# Fitting a minibinder to an HPt domain

The site on this HPt domain-containing protein from *Aliivibrio fischeri* poses a mixed chemical problem. Its helices present oily side chains beside acidic and polar ones, so a binder has to cover the former without leaving the latter short of partners. Here, structures and binding outcomes alike are computed, not measured.

Target sequence: MTSIQDICGTDSKFICVFLQSFIDISEENITEIITAFEKKDTESIRFNAHSIKGMASNFSASRLIKIATSIELCAKKKNMPKLEDVQQLINLLEINIQQASRLLEKYETQ

Starting binder, 71 residues: SEEEEEEAEFLAKLEKAKTPLAWKRAIARFIARAASSGGSKATRRRIRRMMGLSYDLYEEKFGEEEEEEEQ

Folding the sequences together gives this model.
């Protein structure tokens, strides 16, 4: 993860708000993309993949950007992405959520 | 609306950003400010929409020239 202080500065309250928001948004992306996959809702898949690309660029998470791009392109054509690609996207997001949660815990004690 | 003004201000900051770090700082400021107005489902969807738009601008501004080759 890119240095949080490089992005947010040294204000612990600002850092906590940002990290909590990142976690909440990422969890909602996961929930919505799972639901969209089950319903074969390609527009919702496209929307969530597009959003993930924006957040991932903030941390230079190139693997996450690549898989989200592939999923978004497929959904733009109104095709369902492969289950394995959606699973990889979710796995990468969960890793980022865990990292953000540990960092949030650190700043909440200050 | 205040939300439309916040979104326009955010996009203007992105257009003025000369470096990826300035870009990342603008993103963080927008997310934190929007989230402070409430943790509603609508707020999170608005943030997610704006994140997608930010990537479109990022690609135009800092696009990957090394991947011009197709197959």
């Amino acid at each position: 993860m890119t240095s949080i202080q490089d992005i947010c500065g040294t204000d612990s309250k600002f850092i906590c708000v940002f990290l909590q928001s990142f976690i909440d948004i990422s969890e909602e992306n996961i929930t919505e993309i799972i639901t969209a996959f089950e319903k074969k809702d390609t527009e919702s898949i496209r929307f969530n993949a597009h959003s993930i690309k924006g957040m991932a660029s903030n941390f230079s998470a190139s693997r996450l950007i690549k898989i989200a791009t592939s999923i978004e392109l497929c959904a733009k054509k109104k095709n369902m992405p492969k289950l394995e690609d959606v699973q990889q996207l979710i796995n990468l997001l969960e890793i980022n959520i865990q990292q953000a949660s540990r960092l949030l815990e650190k700043y909440e004690t200050q | 609306s205040e939300e439309e003004e916040e979104e326009a201000e955010f996009l203007a900051k992105l257009e003025k950003a000369k470096t990826p770090l300035a870009w990342k700082r603008a993103i963080a400021r927008f997310i934190a400010r929007a989230a402070s107005s409430g943790g509603s489902k609508a707020t999170r969807r608005r943030i997610r929409r704006m994140m997608g738009l930010s990537y479109d601008l990022y690609e135009e501004k800092f696009g990957e020239e090394e991947e011009e080759e197709e197959q």

Each step makes substitutions in the reference, meaning the best design so far.

## L21Q+G52H

Q: What happens with glutamine at binder position 21, in helix 2, and histidine at 52, in helix 3?

A: The variant is predicted to bind far worse. Leu21 had rested against target Asp6, and the Gly52 backbone had hydrogen-bonded to target His50. The variant cannot be placed reliably, so neither substitution can be singled out.

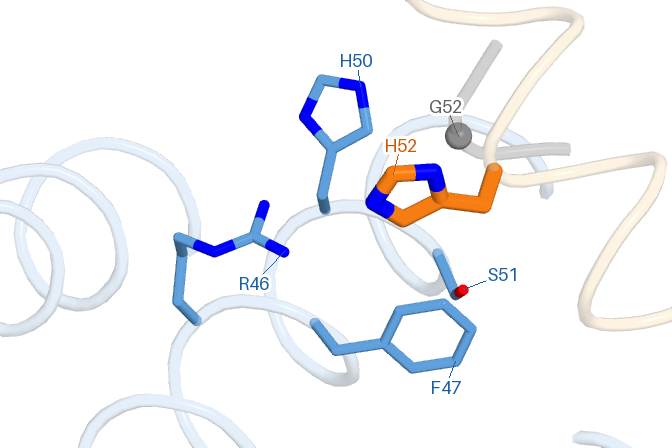
G52H near target Phe47, His50 and Ser51, with the old residue gray, the new orange and the target blue. Throughout, dashed lines are the polar contacts of just the one model drawn; the text counts only contacts that most of the models share.

## R25S+R44Q

Q: How does the binder fare with two arginines made neutral?

A: Predicted affinity is lower. Arg25 lay against target Ile7 and hydrogen-bonded to the Asp6 backbone, whereas serine only bonds to the Ile7 backbone. Arg44 met target Asp24 and formed a salt bridge with Glu28, but glutamine merely grazes them. Binder Arg48 also loses its bridge to Glu28. Reduced packing and charge pairing may both contribute.

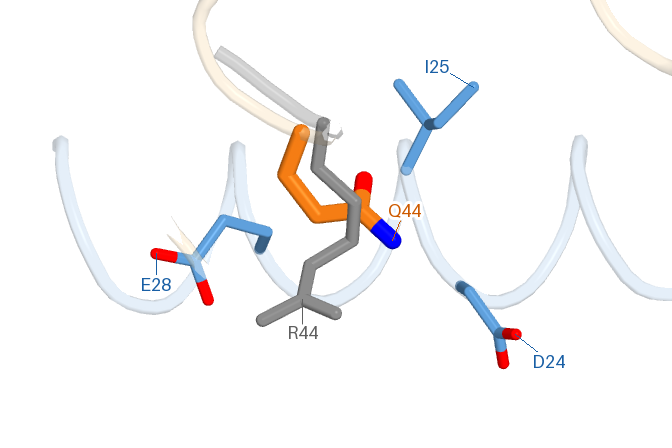
R44Q beside target Asp24, Ile25 and Glu28.

## A28M+A35L

Q: What follows from enlarging two alanines in binder helix 2?

A: The pair comes out behind in the prediction. Ala28 touched target Phe18, and methionine adds Ile7, Cys8 and Phe14. Leu35 settles against target Ser21, which alanine only brushed, while binder Arg44 loses target Asp24. The contacts, mostly gains, do not explain the decline.

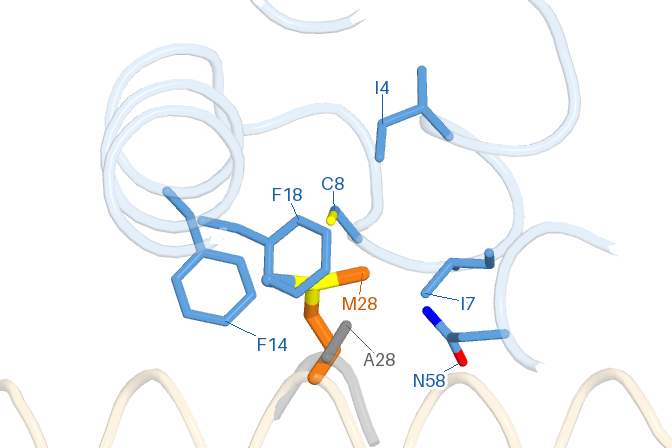
A28M among target Ile7, Cys8, Phe14 and Phe18.

## G52E

Q: What does glutamate do at binder position 52?

A: It is predicted to destabilize the complex severely, and no dependable binding arrangement emerges. Glycine brought its backbone close to target His50, so there may be too little room for a long, charged side chain.

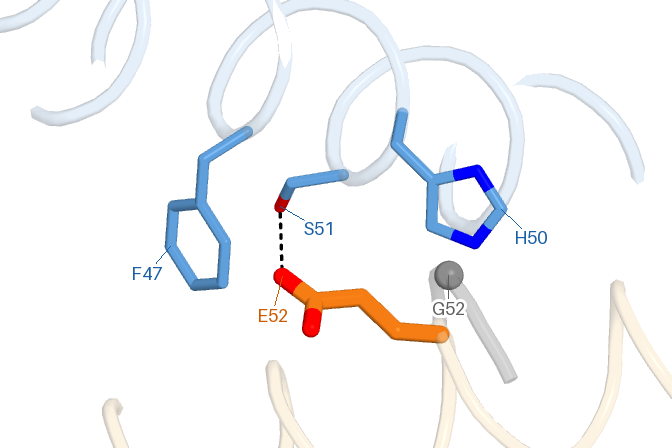
G52E with target Phe47, His50 and Ser51.

## R48K+G52A

Q: What if binder helix 3 takes lysine at 48 and alanine at 52?

A: This design is predicted to bind worse. Lysine keeps arginine's contact with target Ile25 and its salt bridges to Glu28 and Glu32, but gives up Phe47 and the hydrogen bonds to Asn48 and Ser51. Binder Arg45 and Arg49 also leave target Phe47, and Arg45 loses its bridge to Glu32. Ala52 preserves the backbone bond to target His50, which hints that lysine is the costlier change.

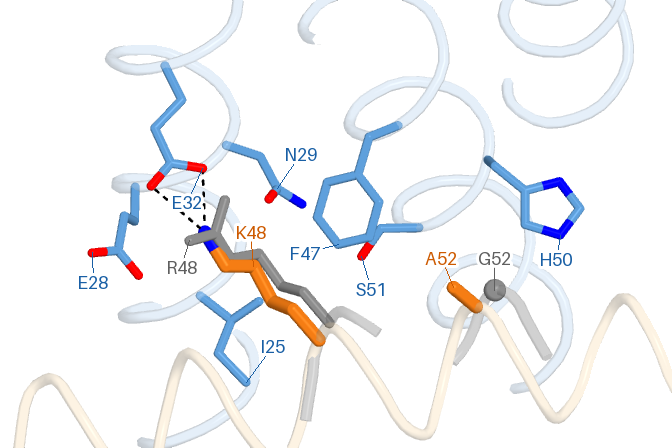
R48K+G52A facing target Ile25, Glu28, Glu32, Phe47 and His50.

## Y55W

Q: How does tryptophan compare with Tyr55 in binder helix 3?

A: Predicted affinity is about unchanged. Both rings lie against target Lys53, Ser57 and Ile65. Contact with target Gly54 goes, and binder Arg48 gains a hydrogen bond to target Asn29. The larger ring seems to add little, and tyrosine stays.

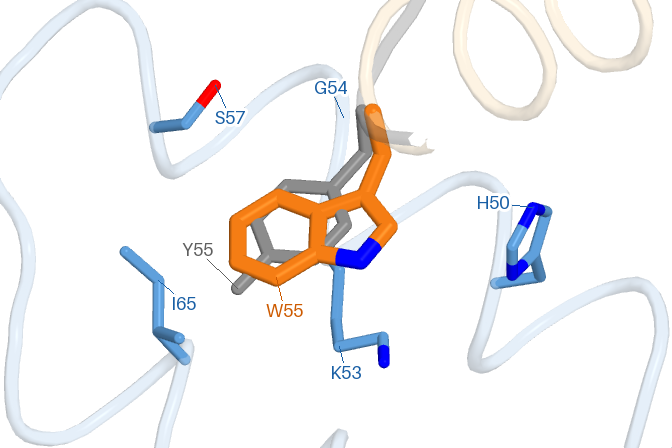
Y55W alongside target Lys53, Gly54, Ser57 and Ile65.

## D56Q

Q: What comes of replacing the neighboring binder Asp56 with glutamine?

A: Predicted affinity is much lower. Aspartate hydrogen-bonded to target His50, which glutamine scarcely contacts. A new bond from binder Arg48 to target Asn29 does not compensate. The short carboxylate probably suits the histidine in both reach and charge.

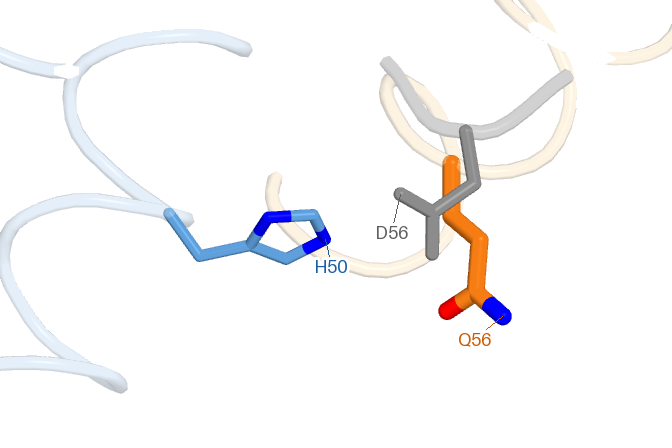
D56Q opposite target His50.

## Y55R

Q: And arginine at binder position 55?

A: It comes out roughly level in the prediction and is not kept. Of tyrosine's packing partners, only target Lys53 remains, now close to a like charge. Arginine's hydrogen bond to target Ser57 and a new salt bridge from binder Glu59 to Lys53 may offset the repulsion.

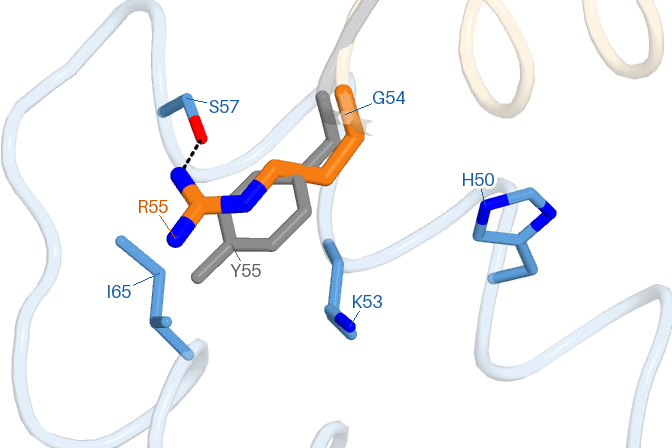
Y55R near target Lys53, Ser57 and Ile65.

## G52A+E70M

Q: What results from alanine at 52 with methionine in the binder's terminal loop?

A: The design is predicted to bind better and becomes the reference, carrying both substitutions forward. Ala52 retains the backbone bond to target His50 and adds packing against Phe47 and Ser51. Binder Ala32 gains target Phe18, while binder Arg45 and Arg48 leave Phe47. Arg48 also bonds to target Asn29 and trades its Glu32 salt bridge for packing.

Position 70 has no lasting target contact before or after. Alanine is therefore the likelier contributor, though it is not tested alone: it favors helices, and its methyl may fit where larger groups cannot.

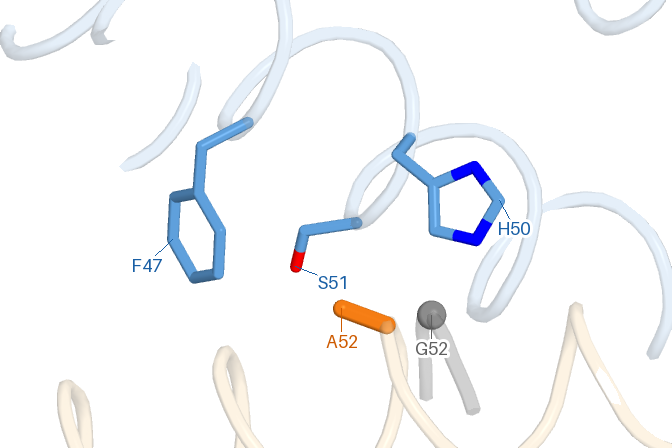
G52A against target Phe47, His50 and Ser51.

## R48K

Q: How does lysine at binder position 48 fare as the only substitution?

A: It falls behind the new reference in the prediction. Lysine keeps target Ile25 and forms salt bridges with Glu28 and Glu32, but lacks arginine's hydrogen bonds to Asn29, Asn48 and Ser51. Binder Ala32, Ala52 and Tyr58 also lose packing. Charge alone appears insufficient, perhaps because arginine's broad guanidinium group can engage more partners.

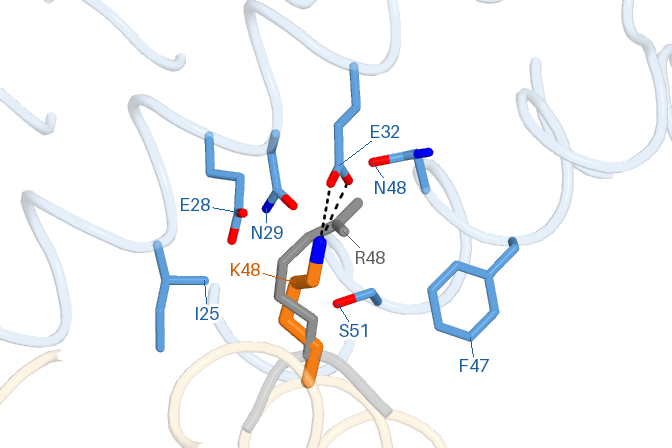
R48K among target Glu28, Asn29, Glu32, Asn48 and Ser51.

## R25D+R48H

Q: What if binder Arg25 becomes aspartate and Arg48 becomes histidine?

A: The variant is predicted to bind far worse, and its placement is uncertain. Aspartate could repel target Asp6, whose backbone Arg25 bonded, and histidine may be too short to span target Asn29 and Asn48 as Arg48 did. The two effects cannot be separated.

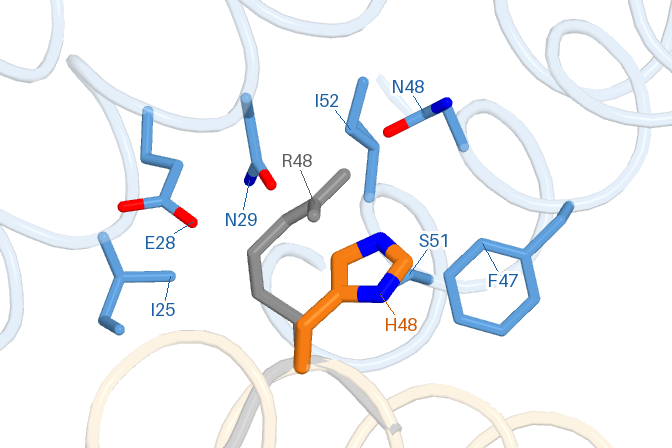
R48H, overlaid on the earlier design's pose, near target Glu28, Asn29 and Asn48.

## L21H+K41S

Q: What is the effect of histidine at binder position 21 with serine at 41, in helix 3?

A: Predicted affinity is far lower. His21 keeps leucine's contact with target Asp6 and adds a hydrogen bond to its backbone. Ser41 loses lysine's glancing contact with target Glu28. Removing a positive charge near that acid might matter, but these contacts leave so large a drop unexplained.

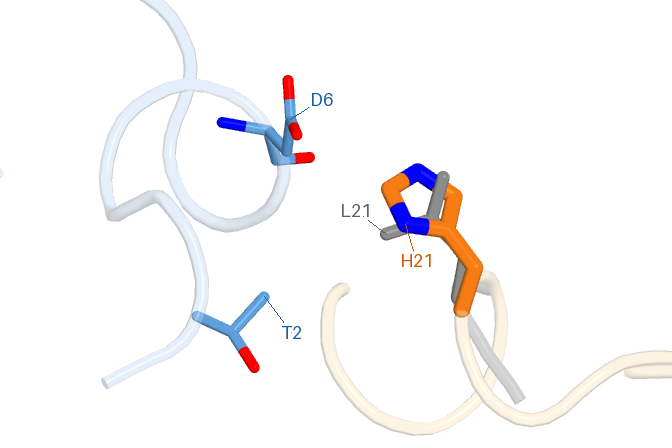
L21H beside target Thr2 and Asp6.

## L21I

Q: How does isoleucine compare with binder Leu21?

A: The two are about even in the prediction, so leucine remains. Each rests on target Asp6, and their similar size and oily character may make them interchangeable here.

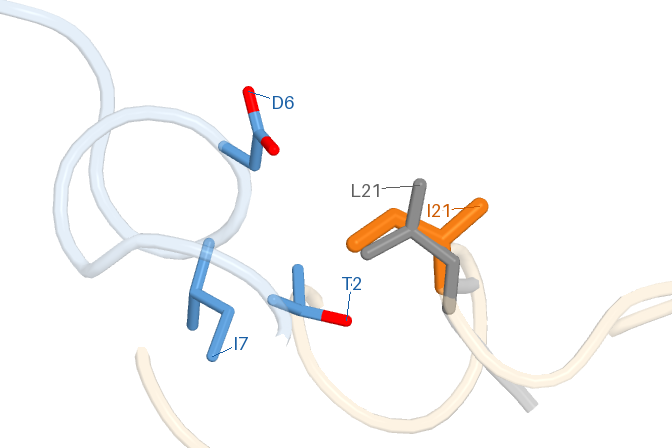
L21I with target Thr2, Asp6 and Ile7.

## K24F

Q: What does phenylalanine do in place of Lys24 in binder helix 2?

A: It is predicted to destabilize the complex greatly. The ring keeps target Ile7 and reaches Ser57, but loses lysine's packing with Asn58 and hydrogen bond to Ser60. Binder Ala32 and Tyr58 also part from target Phe18 and Ser57, respectively. This polar spot seems to prefer a flexible hydrogen-bond donor.

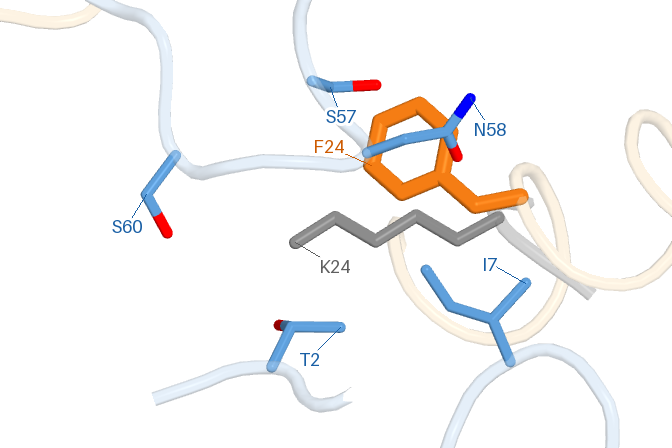
K24F near target Ile7, Ser57, Asn58 and Ser60.

## A35T+Y55L

Q: What happens with threonine at binder position 35 and leucine at 55?

A: The pair comes out far behind in the prediction. Threonine touches and hydrogen-bonds to target Ser21, which alanine only skimmed. Leucine meets target His50, Lys53 and Gly54, as tyrosine does in this reference, but binder Met51 loses Gly54 and binder Tyr58 loses target Ser57. Threonine's weaker helix preference or leucine's shorter reach could be responsible.

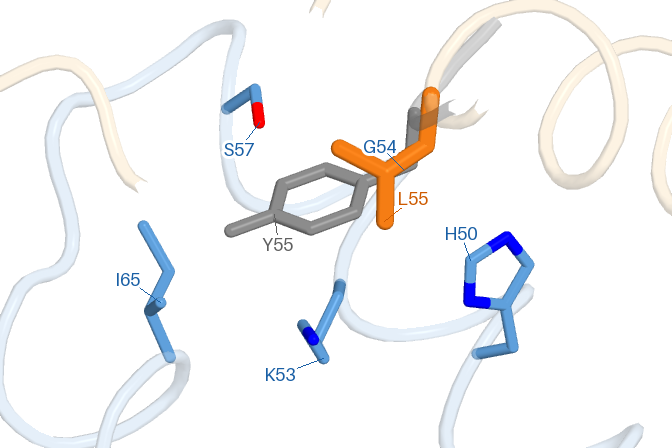
Y55L alongside target His50, Lys53, Gly54 and Ser57.

## A32V

Q: What follows from valine in place of Ala32 in binder helix 2?

A: Predicted affinity is higher, and this design becomes the reference. Valine keeps alanine's contacts with target Phe14 and Phe18 and adds Val17. Its compact, branched side chain probably covers this hydrophobic patch more fully.

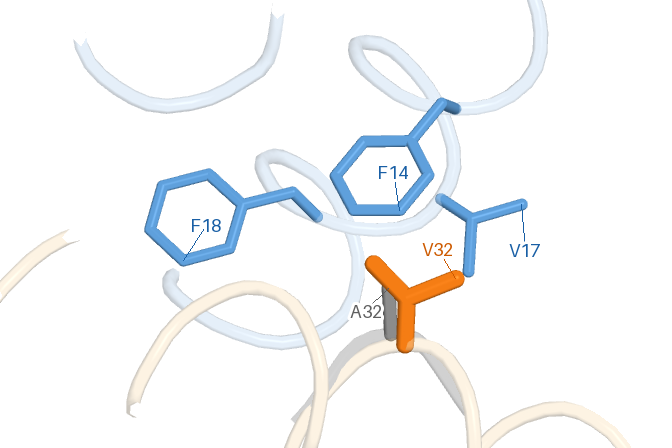
A32V against target Phe14, Val17 and Phe18.

## A32V+G52A+E70M

The best design overall carries these three substitutions and is predicted to bind far better than the start, with a confidently modelled interface.

Final sequence: SEEEEEEAEFLAKLEKAKTPLAWKRAIARFIVRAASSGGSKATRRRIRRMMALSYDLYEEKFGEEEEEEMQ

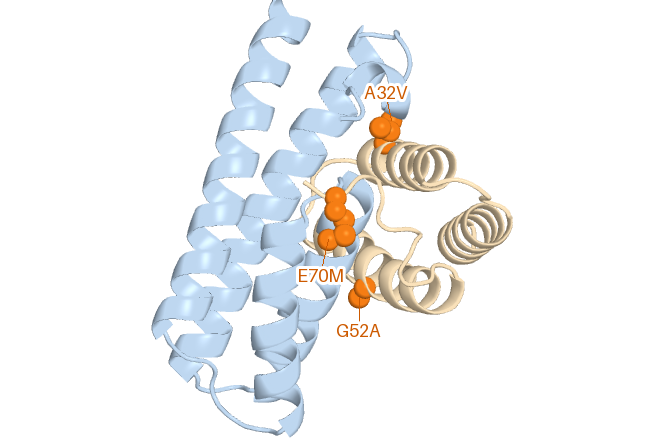
The final complex, with the target pale blue, the binder pale orange and the side chains that differ from the start as orange spheres.

## What this target wants from a binder

Along binder helix 2, the predictions favor compact hydrophobic side chains: Ala28, Ile31 and Val32 over the target patch of Phe14, Val17 and Phe18. Nearby, they favor leucine or isoleucine at 21 and the long hydrogen-bond donors Lys24 and Arg25.

Along helix 3, they favor Arg44 and Arg48 facing the target's acidic and polar residues, a small residue such as alanine at 52, and Asp56 paired with target His50. Position 55 accepts tyrosine, tryptophan or arginine.

They disfavor a large side chain at 52, phenylalanine at 24, lysine at 48 and glutamine at 56. Removing Arg25 or Arg44, or enlarging Ala28 or Ala35, also looks risky, though that evidence comes only from paired substitutions.